User: How does a nanobody grip helices whose exposed greasy side chains lie among charged ones? It has to cover the hydrocarbon without stranding a charge away from water. The target is a sterol carrier protein from an uncultured archaeon.

Target: MKEVLDNLVEKVNKRIADDEKYKKKLNDVVKTVLVQFDQDKFYNFKLDKGQISPVSKGEVEADIRIQVPFETFNKIMNKETDALTAYFEKKLQIKASLMDKLLLQDLLK

Starting nanobody: QVQLVESGGGLVQAGGSLRLSCAASGFTISLRIMYWYRQAPGKEREWVAAIVVLPNETEYADSVKGRFTISRDNAKNTVYLQMNSLKPEDTAVYYCYVYYKEDYWGQGTQVTVSA

Computed backbone of the complex, before any changes:
């Protein structure tokens, strides 16, 4: 579980680092993300000044809260489905502002 | 083939209204975030509005809040931008945009607001 999330964070960090204009757009953005896999597996990380922190285990207060079955998460990572489809099928739950949902869509391109 | 076709642009006097349409094909808009952008002469393209599939999840650039309304008709697979209280500063080419596996842009529709 954590390894798949670590790989995603590394990929997004590399994309941000390779695009100075995009990194500058994120300079004022500070967001904490909580990911809940299945019922009881919690991981968290922070987007801060155009960099995503290492993934930590545990439940924290977060601006963006995502609940998803780990199998569904893997399907999204493998491009067998996408996050919006999973959301509308009720397989993915997300608690975030619309602006933060737009931020996630942009980061996860 | 994913395709976005904008229409409804034109010339209007300041204070007037226009309604833009974005007809989509090759995908279902009800499962996507749909966007409007605009580009004024000599400026970079800027975000205007976004709508997520469920009703009432909309967001706007500060410069258009309270004047513009994004909406959709899922049966027609079409997104709209209602533009009220138009200002000369709103003069631009307006683009519909979606990310669906990759970026797709419409060809744009010209909006010109005269003083």
């Amino acid at each position: 579980m954590k390894e798949v999330l670590d790989n995603l964070v590394e990929k997004v960090n590399k994309r941000i680092a390779d695009d100075e204009k995009y990194k500058k757009k994120l300079n004022d953005v500070v967001k904490t993300v909580l990911v809940q896999f299945d019922q009881d597996k919690f991981y968290n990380f922070k987007l801060d000044k155009g960099q995503i922190s290492p993934v930590s285990k545990g439940e924290v207060e977060a601006d963006i809260r995502i609940q998803v079955p780990f199998e569904t998460f893997n399907k999204i990572m493998n491009k067998e489905t996408d996050a919006l489809t999973a959301y509308f099928e009720k397989k993915l739950q997300i608690k975030a502002s619309l602006m933060d949902k737009l931020l996630l869509q942009d980061l996860l391109k | 083939q994913v395709q976005l076709v904008e229409s409804g642009g034109g010339l209007v006097q300041a204070g007037g209204s226009l309604r833009l349409s974005c007809a989509a094909s090759g995908f279902t808009i009800s499962l996507r975030i749909m966007y409007w952008y605009r580009q004024a002469p000599g400026k970079e393209r800027e975000w205007v509005a976004a709508i997520v599939v469920l009703p009432n999840e909309t967001e706007y650039a500060d410069s258009v809040k309270g004047r513009f309304t994004i909406s959709r008709d899922n049966a027609k697979n079409t997104v709209y931008l209602q533009m009220n209280s138009l200002k000369p500063e709103d003069t631009a080419v307006y683009y519909c945009y979606v990310y669906y596996k990759e970026d797709y842009w419409g060809q744009g529709t010209q909006v010109t607001v005269s003083a």

Expert: In the starting model, the binder's CDR1 and CDR2 cover the target's Leu84, Phe88, Leu98, Met99 and Leu102, while salt bridges reach the target's Lys21, Asp82, Lys101 and Lys109. All structures and binding changes here are computed predictions, not measurements. Numbering is sequential along each chain rather than by an antibody scheme, and each variant is compared with the parent, the best design so far.

User: Does the Leu31 to Tyr variant enhance binding to the target?

Expert: Yes, it enhances predicted binding and becomes the parent. Both side chains rest against the target's Phe88 from CDR1. Tyrosine adds a ring and a hydroxyl, but the unchanged contact does not reveal which matters.

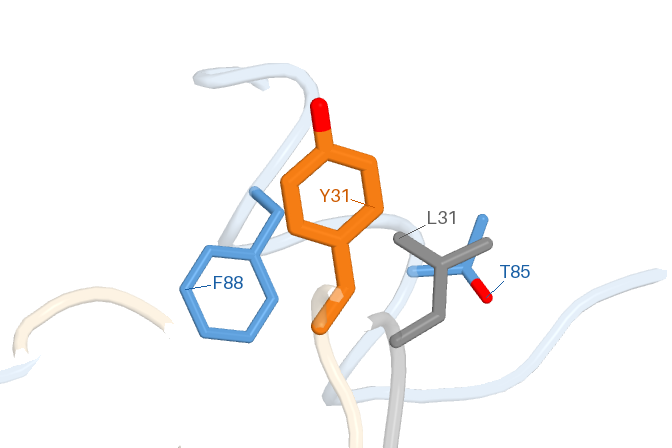
Leu31 to Tyr, with the old side chain gray, the new one orange and the target's Thr85 and Phe88 blue. Here and below, any dashes link polar atoms that lie close in one sampled model; the text goes by what most predictions agree on, which may be fewer bonds.

User: Rate Arg32 to Tyr as a modification.

Expert: Very harmful, the prediction suggests. Arg32 in CDR1 forms a salt bridge with the target's Asp82 and a hydrogen bond to its Thr85. Neutral tyrosine cannot pair charges, which may be why the variant has no reliable placement.

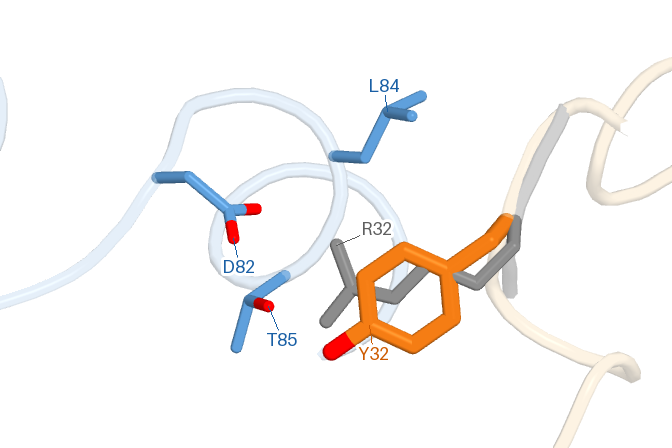
Arg32 to Tyr, laid onto the parent's pose beside the target's Asp82, Leu84 and Thr85.

User: What does Arg32 to His do to binding?

Expert: It greatly weakens predicted binding, and the pose becomes uncertain. Histidine is shorter and mostly uncharged at neutral pH, so it probably cannot replace arginine's links to the target's Asp82 and Thr85.

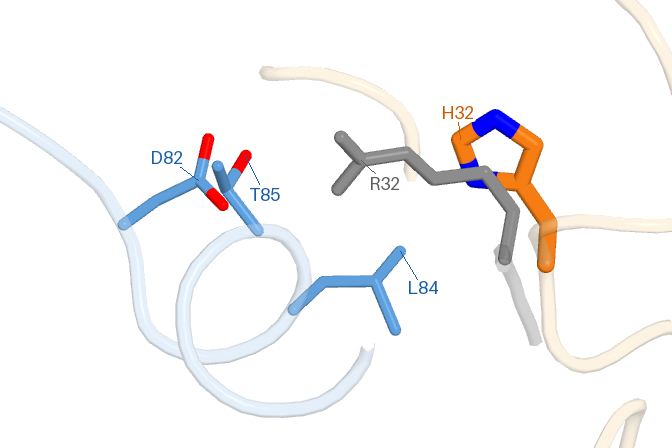
Arg32 to His near the target's Asp82, Leu84 and Thr85.

User: True or false: compared with the parent, Glu57 to Gln changes binding very little.

Expert: False; modelled binding deteriorates sharply. Glu57 in CDR2 lies against the target's Leu98 and pairs with its Lys101. Glutamine keeps the shape yet yields no dependable complex, which points to the lost charge.

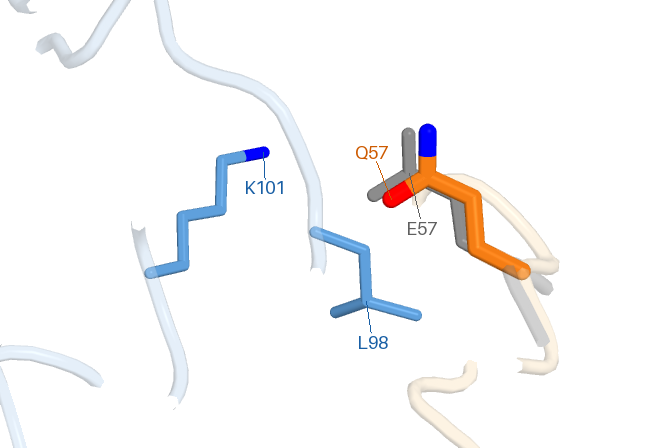
Glu57 to Gln near the target's Leu98 and Lys101.

User: Does Leu54 to Glu enhance binding?

Expert: No, predicted binding is essentially unaltered, and the parent stays. Leu54 in CDR2 leans on the target's Phe88, whereas glutamate only grazes its Tyr87. The binder's Val53 takes up contact with Phe88, perhaps offsetting the loss.

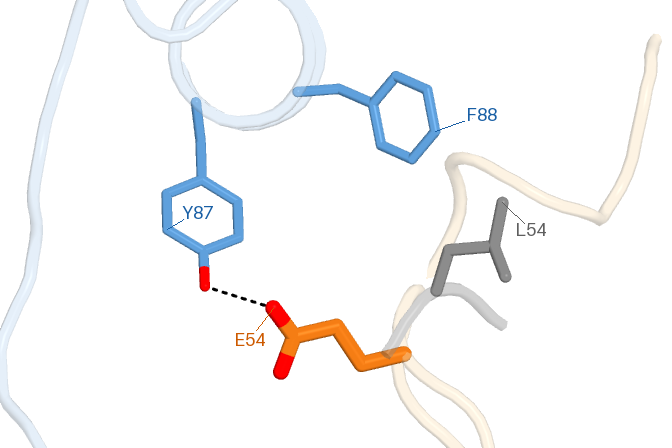
Leu54 to Glu near the target's Tyr87 and Phe88.

User: How would you rate Ala50 to Ile?

Expert: Very harmful, by prediction. Ala50 in CDR2 meets the target's Leu102 with just a methyl group. Branched isoleucine may crowd that spot, though its pose is too uncertain to show a clash.

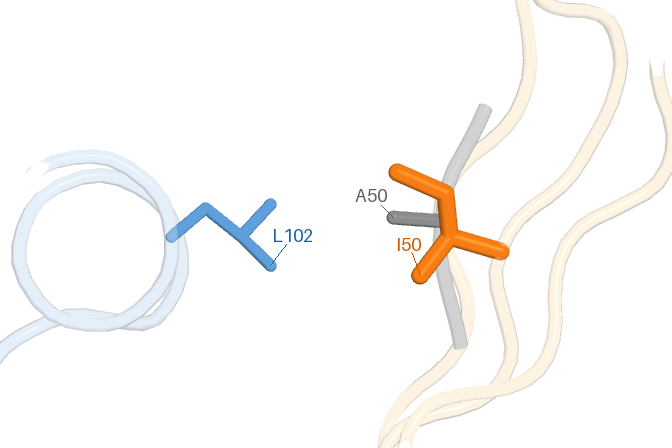
Ala50 to Ile beside the target's Leu102.

User: What does Pro55 to Arg do?

Expert: It weakens computed binding. Either residue at this CDR2 position only brushes the target's Tyr87 and Phe88, but the variant loses the salt bridge from the binder's framework Glu44 to the target's Lys21. The local contacts do not explain that loss.

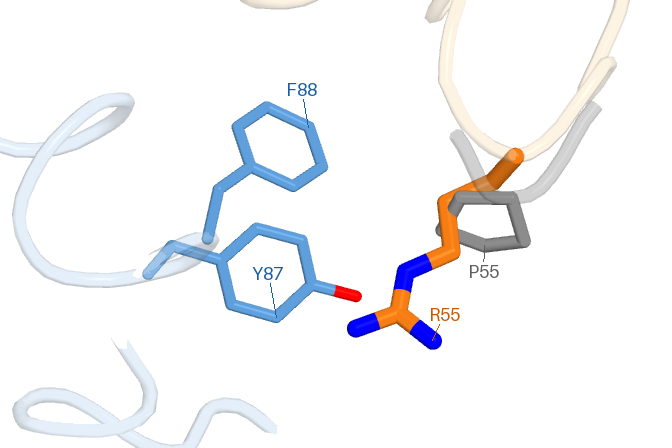
Pro55 to Arg near the target's Tyr87 and Phe88.

User: True or false: Asp103 to Ala makes little difference.

Expert: False; predicted binding falls steeply, with no trustworthy pose. Asp103 in CDR3 forms a salt bridge with the target's Lys109, so removing its carboxylate probably removes an anchor.

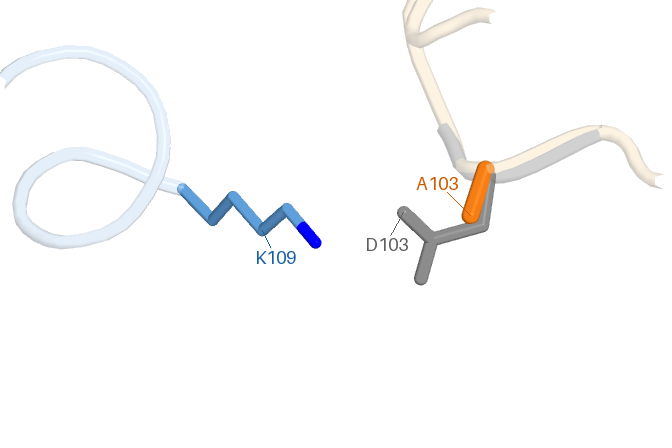
Asp103 to Ala, laid onto the parent's pose beside the target's Lys109.

User: Does Ala50 to Phe enhance binding?

Expert: No, it greatly reduces expected binding, and the docking is unresolved. A ring could suit the target's Leu102 chemically, but like isoleucine it probably needs more room than alanine's contact allows.

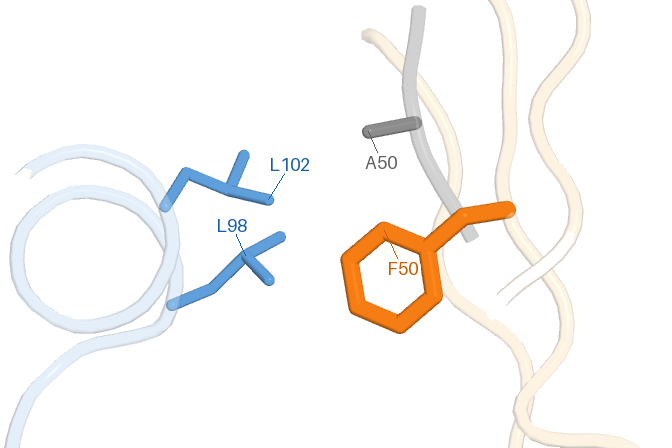
Ala50 to Phe near the target's Leu98 and Leu102.

User: Rate Tyr35 to Phe.

Expert: Very harmful in the model, which no longer settles on a complex. Tyr35 in CDR1 sits against the target's Leu102. Phenylalanine lacks only the hydroxyl, implying a polar role that this packing contact does not capture.

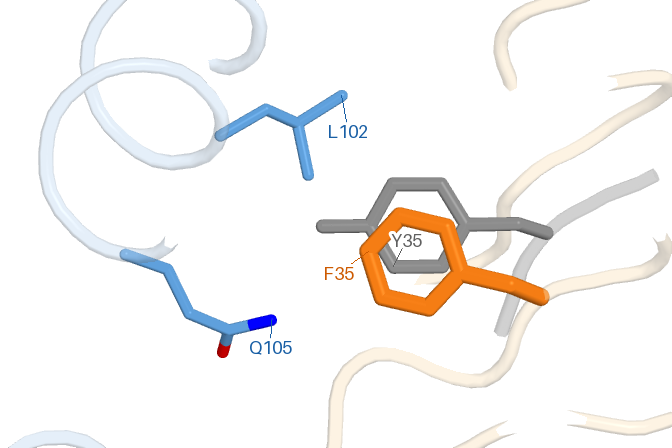
Tyr35 to Phe near the target's Leu102 and Gln105.

User: What does Ile33 to Glu do to binding?

Expert: It severely weakens predicted binding. Ile33 in CDR1 nestles among the target's Leu84, Leu102 and Gln105, while the variant cannot be placed reliably. Burying a carboxylate between leucines would cost it its water with no countercharge in return.

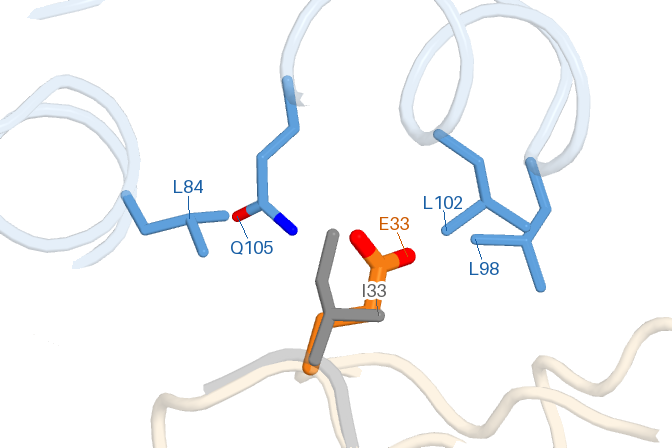
Ile33 to Glu, laid onto the parent's pose among the target's Leu84, Leu98, Leu102 and Gln105.

User: True or false: Pro55 to Leu changes binding very little.

Expert: False; computed binding deteriorates. Leucine presses on the target's Phe88, which proline only skims, but the binder's Glu44 again loses the target's Lys21. The extra hydrophobic contact apparently does not compensate.

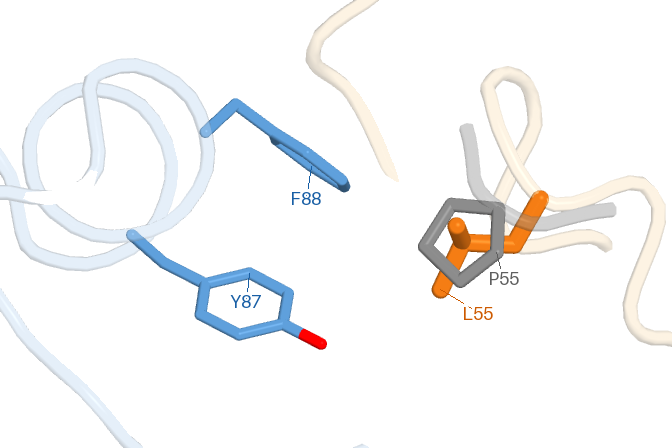
Pro55 to Leu near the target's Tyr87 and Phe88.

User: Does Tyr31 to Phe enhance binding?

Expert: No, it reduces predicted binding. Tyrosine's contact with the target's Phe88 gives way to an uncertain pose. A ring alone therefore seems insufficient for the earlier gain, although no partner for the hydroxyl is evident.

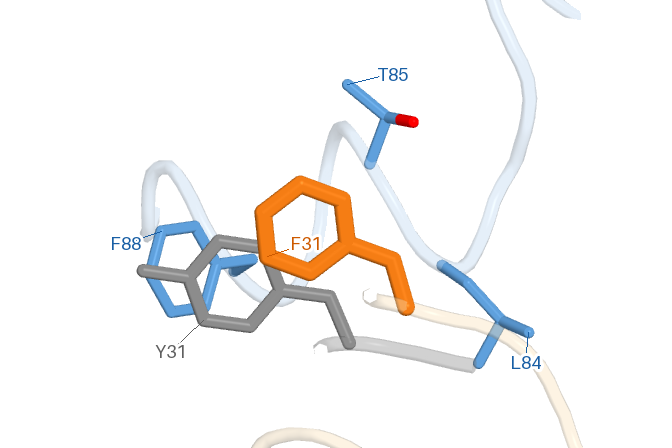
Tyr31 to Phe near the target's Leu84, Thr85 and Phe88.

User: Rate Arg32 to Lys.

Expert: Very harmful, according to the prediction, with no convincing pose despite the retained charge. Together with tyrosine and histidine, this suggests that engaging the target's Asp82 and Thr85 takes arginine's reach and its several hydrogen bond donors.

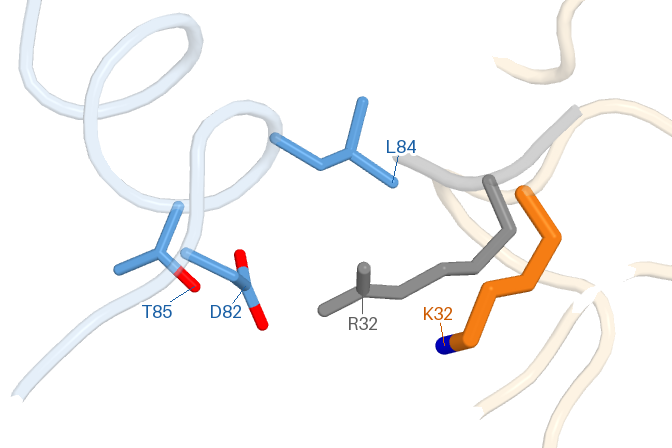
Arg32 to Lys near the target's Asp82, Leu84 and Thr85.

User: What does Tyr35 to Trp do?

Expert: It sharply weakens modelled binding and leaves the placement in doubt. Tryptophan may fit poorly where tyrosine meets the target's Leu102, and like phenylalanine it lacks the hydroxyl.

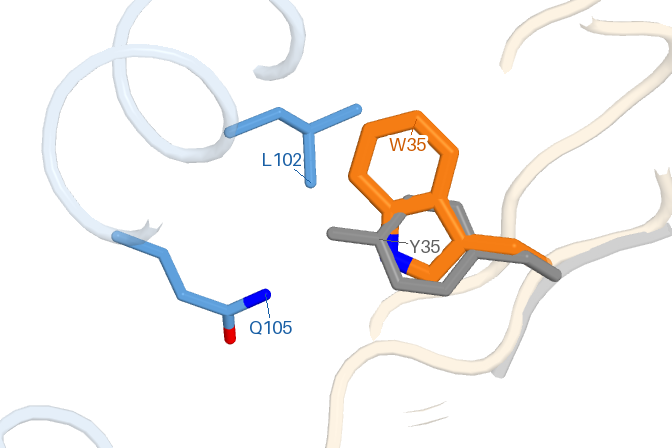
Tyr35 to Trp near the target's Leu102 and Gln105.

User: True or false: Tyr97 to Arg leaves binding much the same.

Expert: False; predicted binding deteriorates greatly. Tyr97 in CDR3 hydrogen bonds to the target's Lys109. Arginine would bring a like charge toward that lysine, a plausible reason why no clear pose emerges.

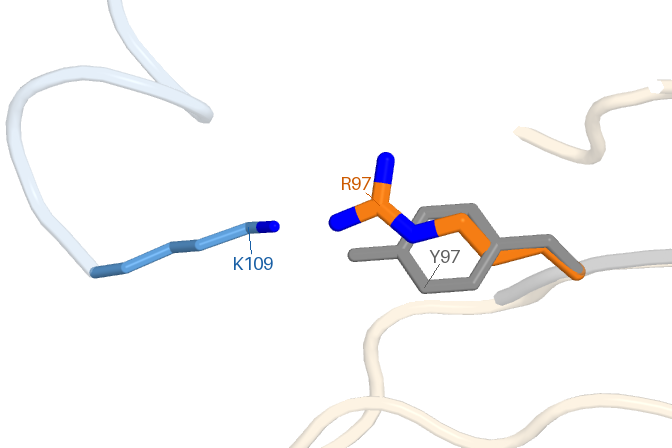
Tyr97 to Arg, laid onto the parent's pose beside the target's Lys109.

User: Does Val52 to Leu enhance binding?

Expert: Yes, it greatly enhances predicted binding, and joins Tyr31 in the new parent. Val52 in CDR2 touches the target's Leu98; leucine keeps that contact and also reaches its Lys101. The binder's framework Trp47 gains contact with the target's Leu102, so the extra carbon seems to help the surfaces fit more closely.

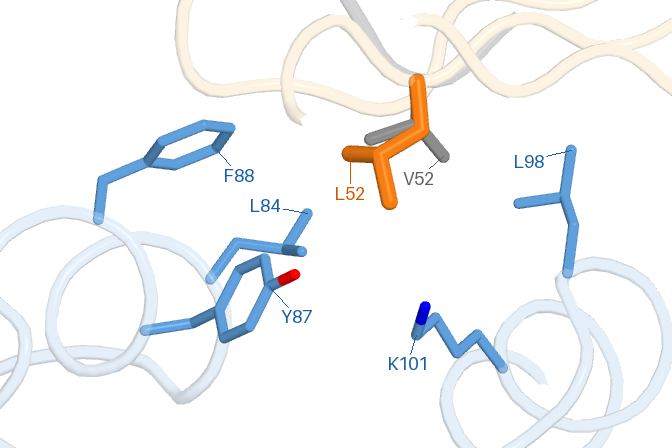
Val52 to Leu among the target's Leu84, Tyr87, Phe88, Leu98 and Lys101.

User: Rate Glu59 to Tyr.

Expert: Very harmful, as computed. Glu59 in CDR2 lies along the target's Leu98 and Met99, which might seem to welcome a ring, yet the variant has no secure pose. The contacts do not distinguish excess bulk from lost charge.

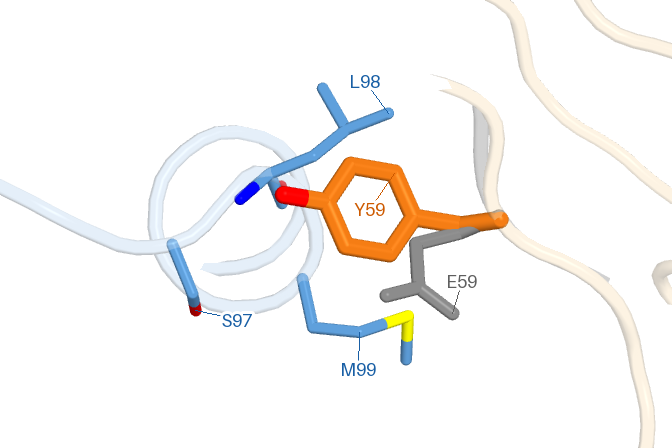
Glu59 to Tyr, laid onto the parent's pose beside the target's Ser97, Leu98 and Met99.

User: What does Pro55 to Glu do to binding?

Expert: It strengthens predicted binding, and the edit is kept. Proline only grazes the target's Tyr87, whereas glutamate hydrogen bonds to it and rests against both Tyr87 and Phe88. A carboxylate can accept a bond from a tyrosine hydroxyl, which may set it apart from arginine and leucine, though those variants also lack the binder's Leu52.

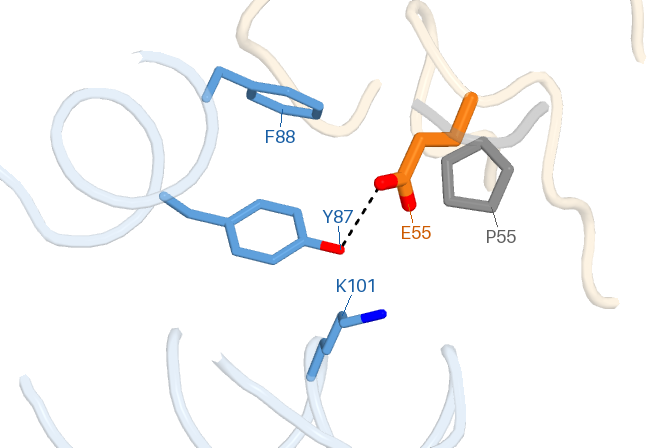
Pro55 to Glu near the target's Tyr87, Phe88 and Lys101.

User: Which design is best overall?

Expert: The one combining Leu31 to Tyr, Val52 to Leu and Pro55 to Glu. Its predicted binding is far better than the starting design's, and its interface is modelled with confidence.

Final nanobody: QVQLVESGGGLVQAGGSLRLSCAASGFTISYRIMYWYRQAPGKEREWVAAILVLENETEYADSVKGRFTISRDNAKNTVYLQMNSLKPEDTAVYYCYVYYKEDYWGQGTQVTVSA

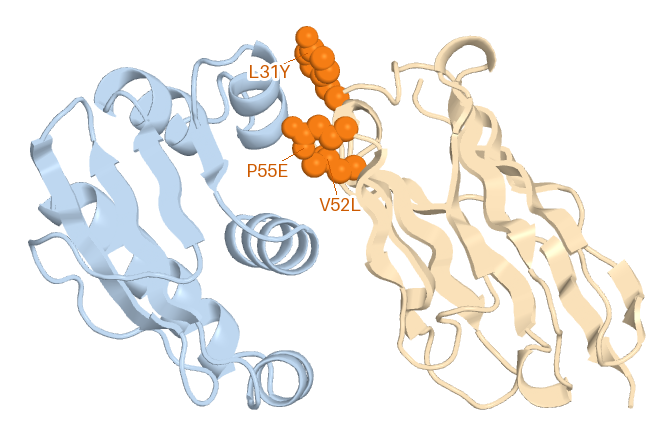
The final complex, with the target pale blue, the binder pale orange and the side chains that differ from the start as orange spheres.

User: What does this target want from a binder?

Expert: The predictions favor a closely fitted hydrophobic centre. The binder's Ile33 covers the target's Leu84 and Leu102, with a small Ala50 also against Leu102. Binder position 52 prefers leucine to valine, though its partner shifts to the target's Phe88 in the final model.

Around that centre, they favor specific polar groups, each named here before its target partners: Arg32 for Asp82 and Thr85, Tyr97 and Asp103 for Lys109, Glu55 for Tyr87, and Tyr31 against Thr85 and Phe88. The binder's Tyr35 hydrogen bonds to the target's Gln105 in the final model, a possible reason its hydroxyl matters. Glutamate is also favored at binder positions 57 and 59, although Glu57's salt bridge is absent from that model. Position 54 tolerates either leucine or glutamate.

The predictions disfavor bulk at binder position 50, a negative charge at 33, tyrosine at 59, arginine or leucine at 55, and a positive charge facing the target's Lys109. They also warn against seemingly conservative edits: lysine at 32, glutamine at 57 and phenylalanine at 31 or 35.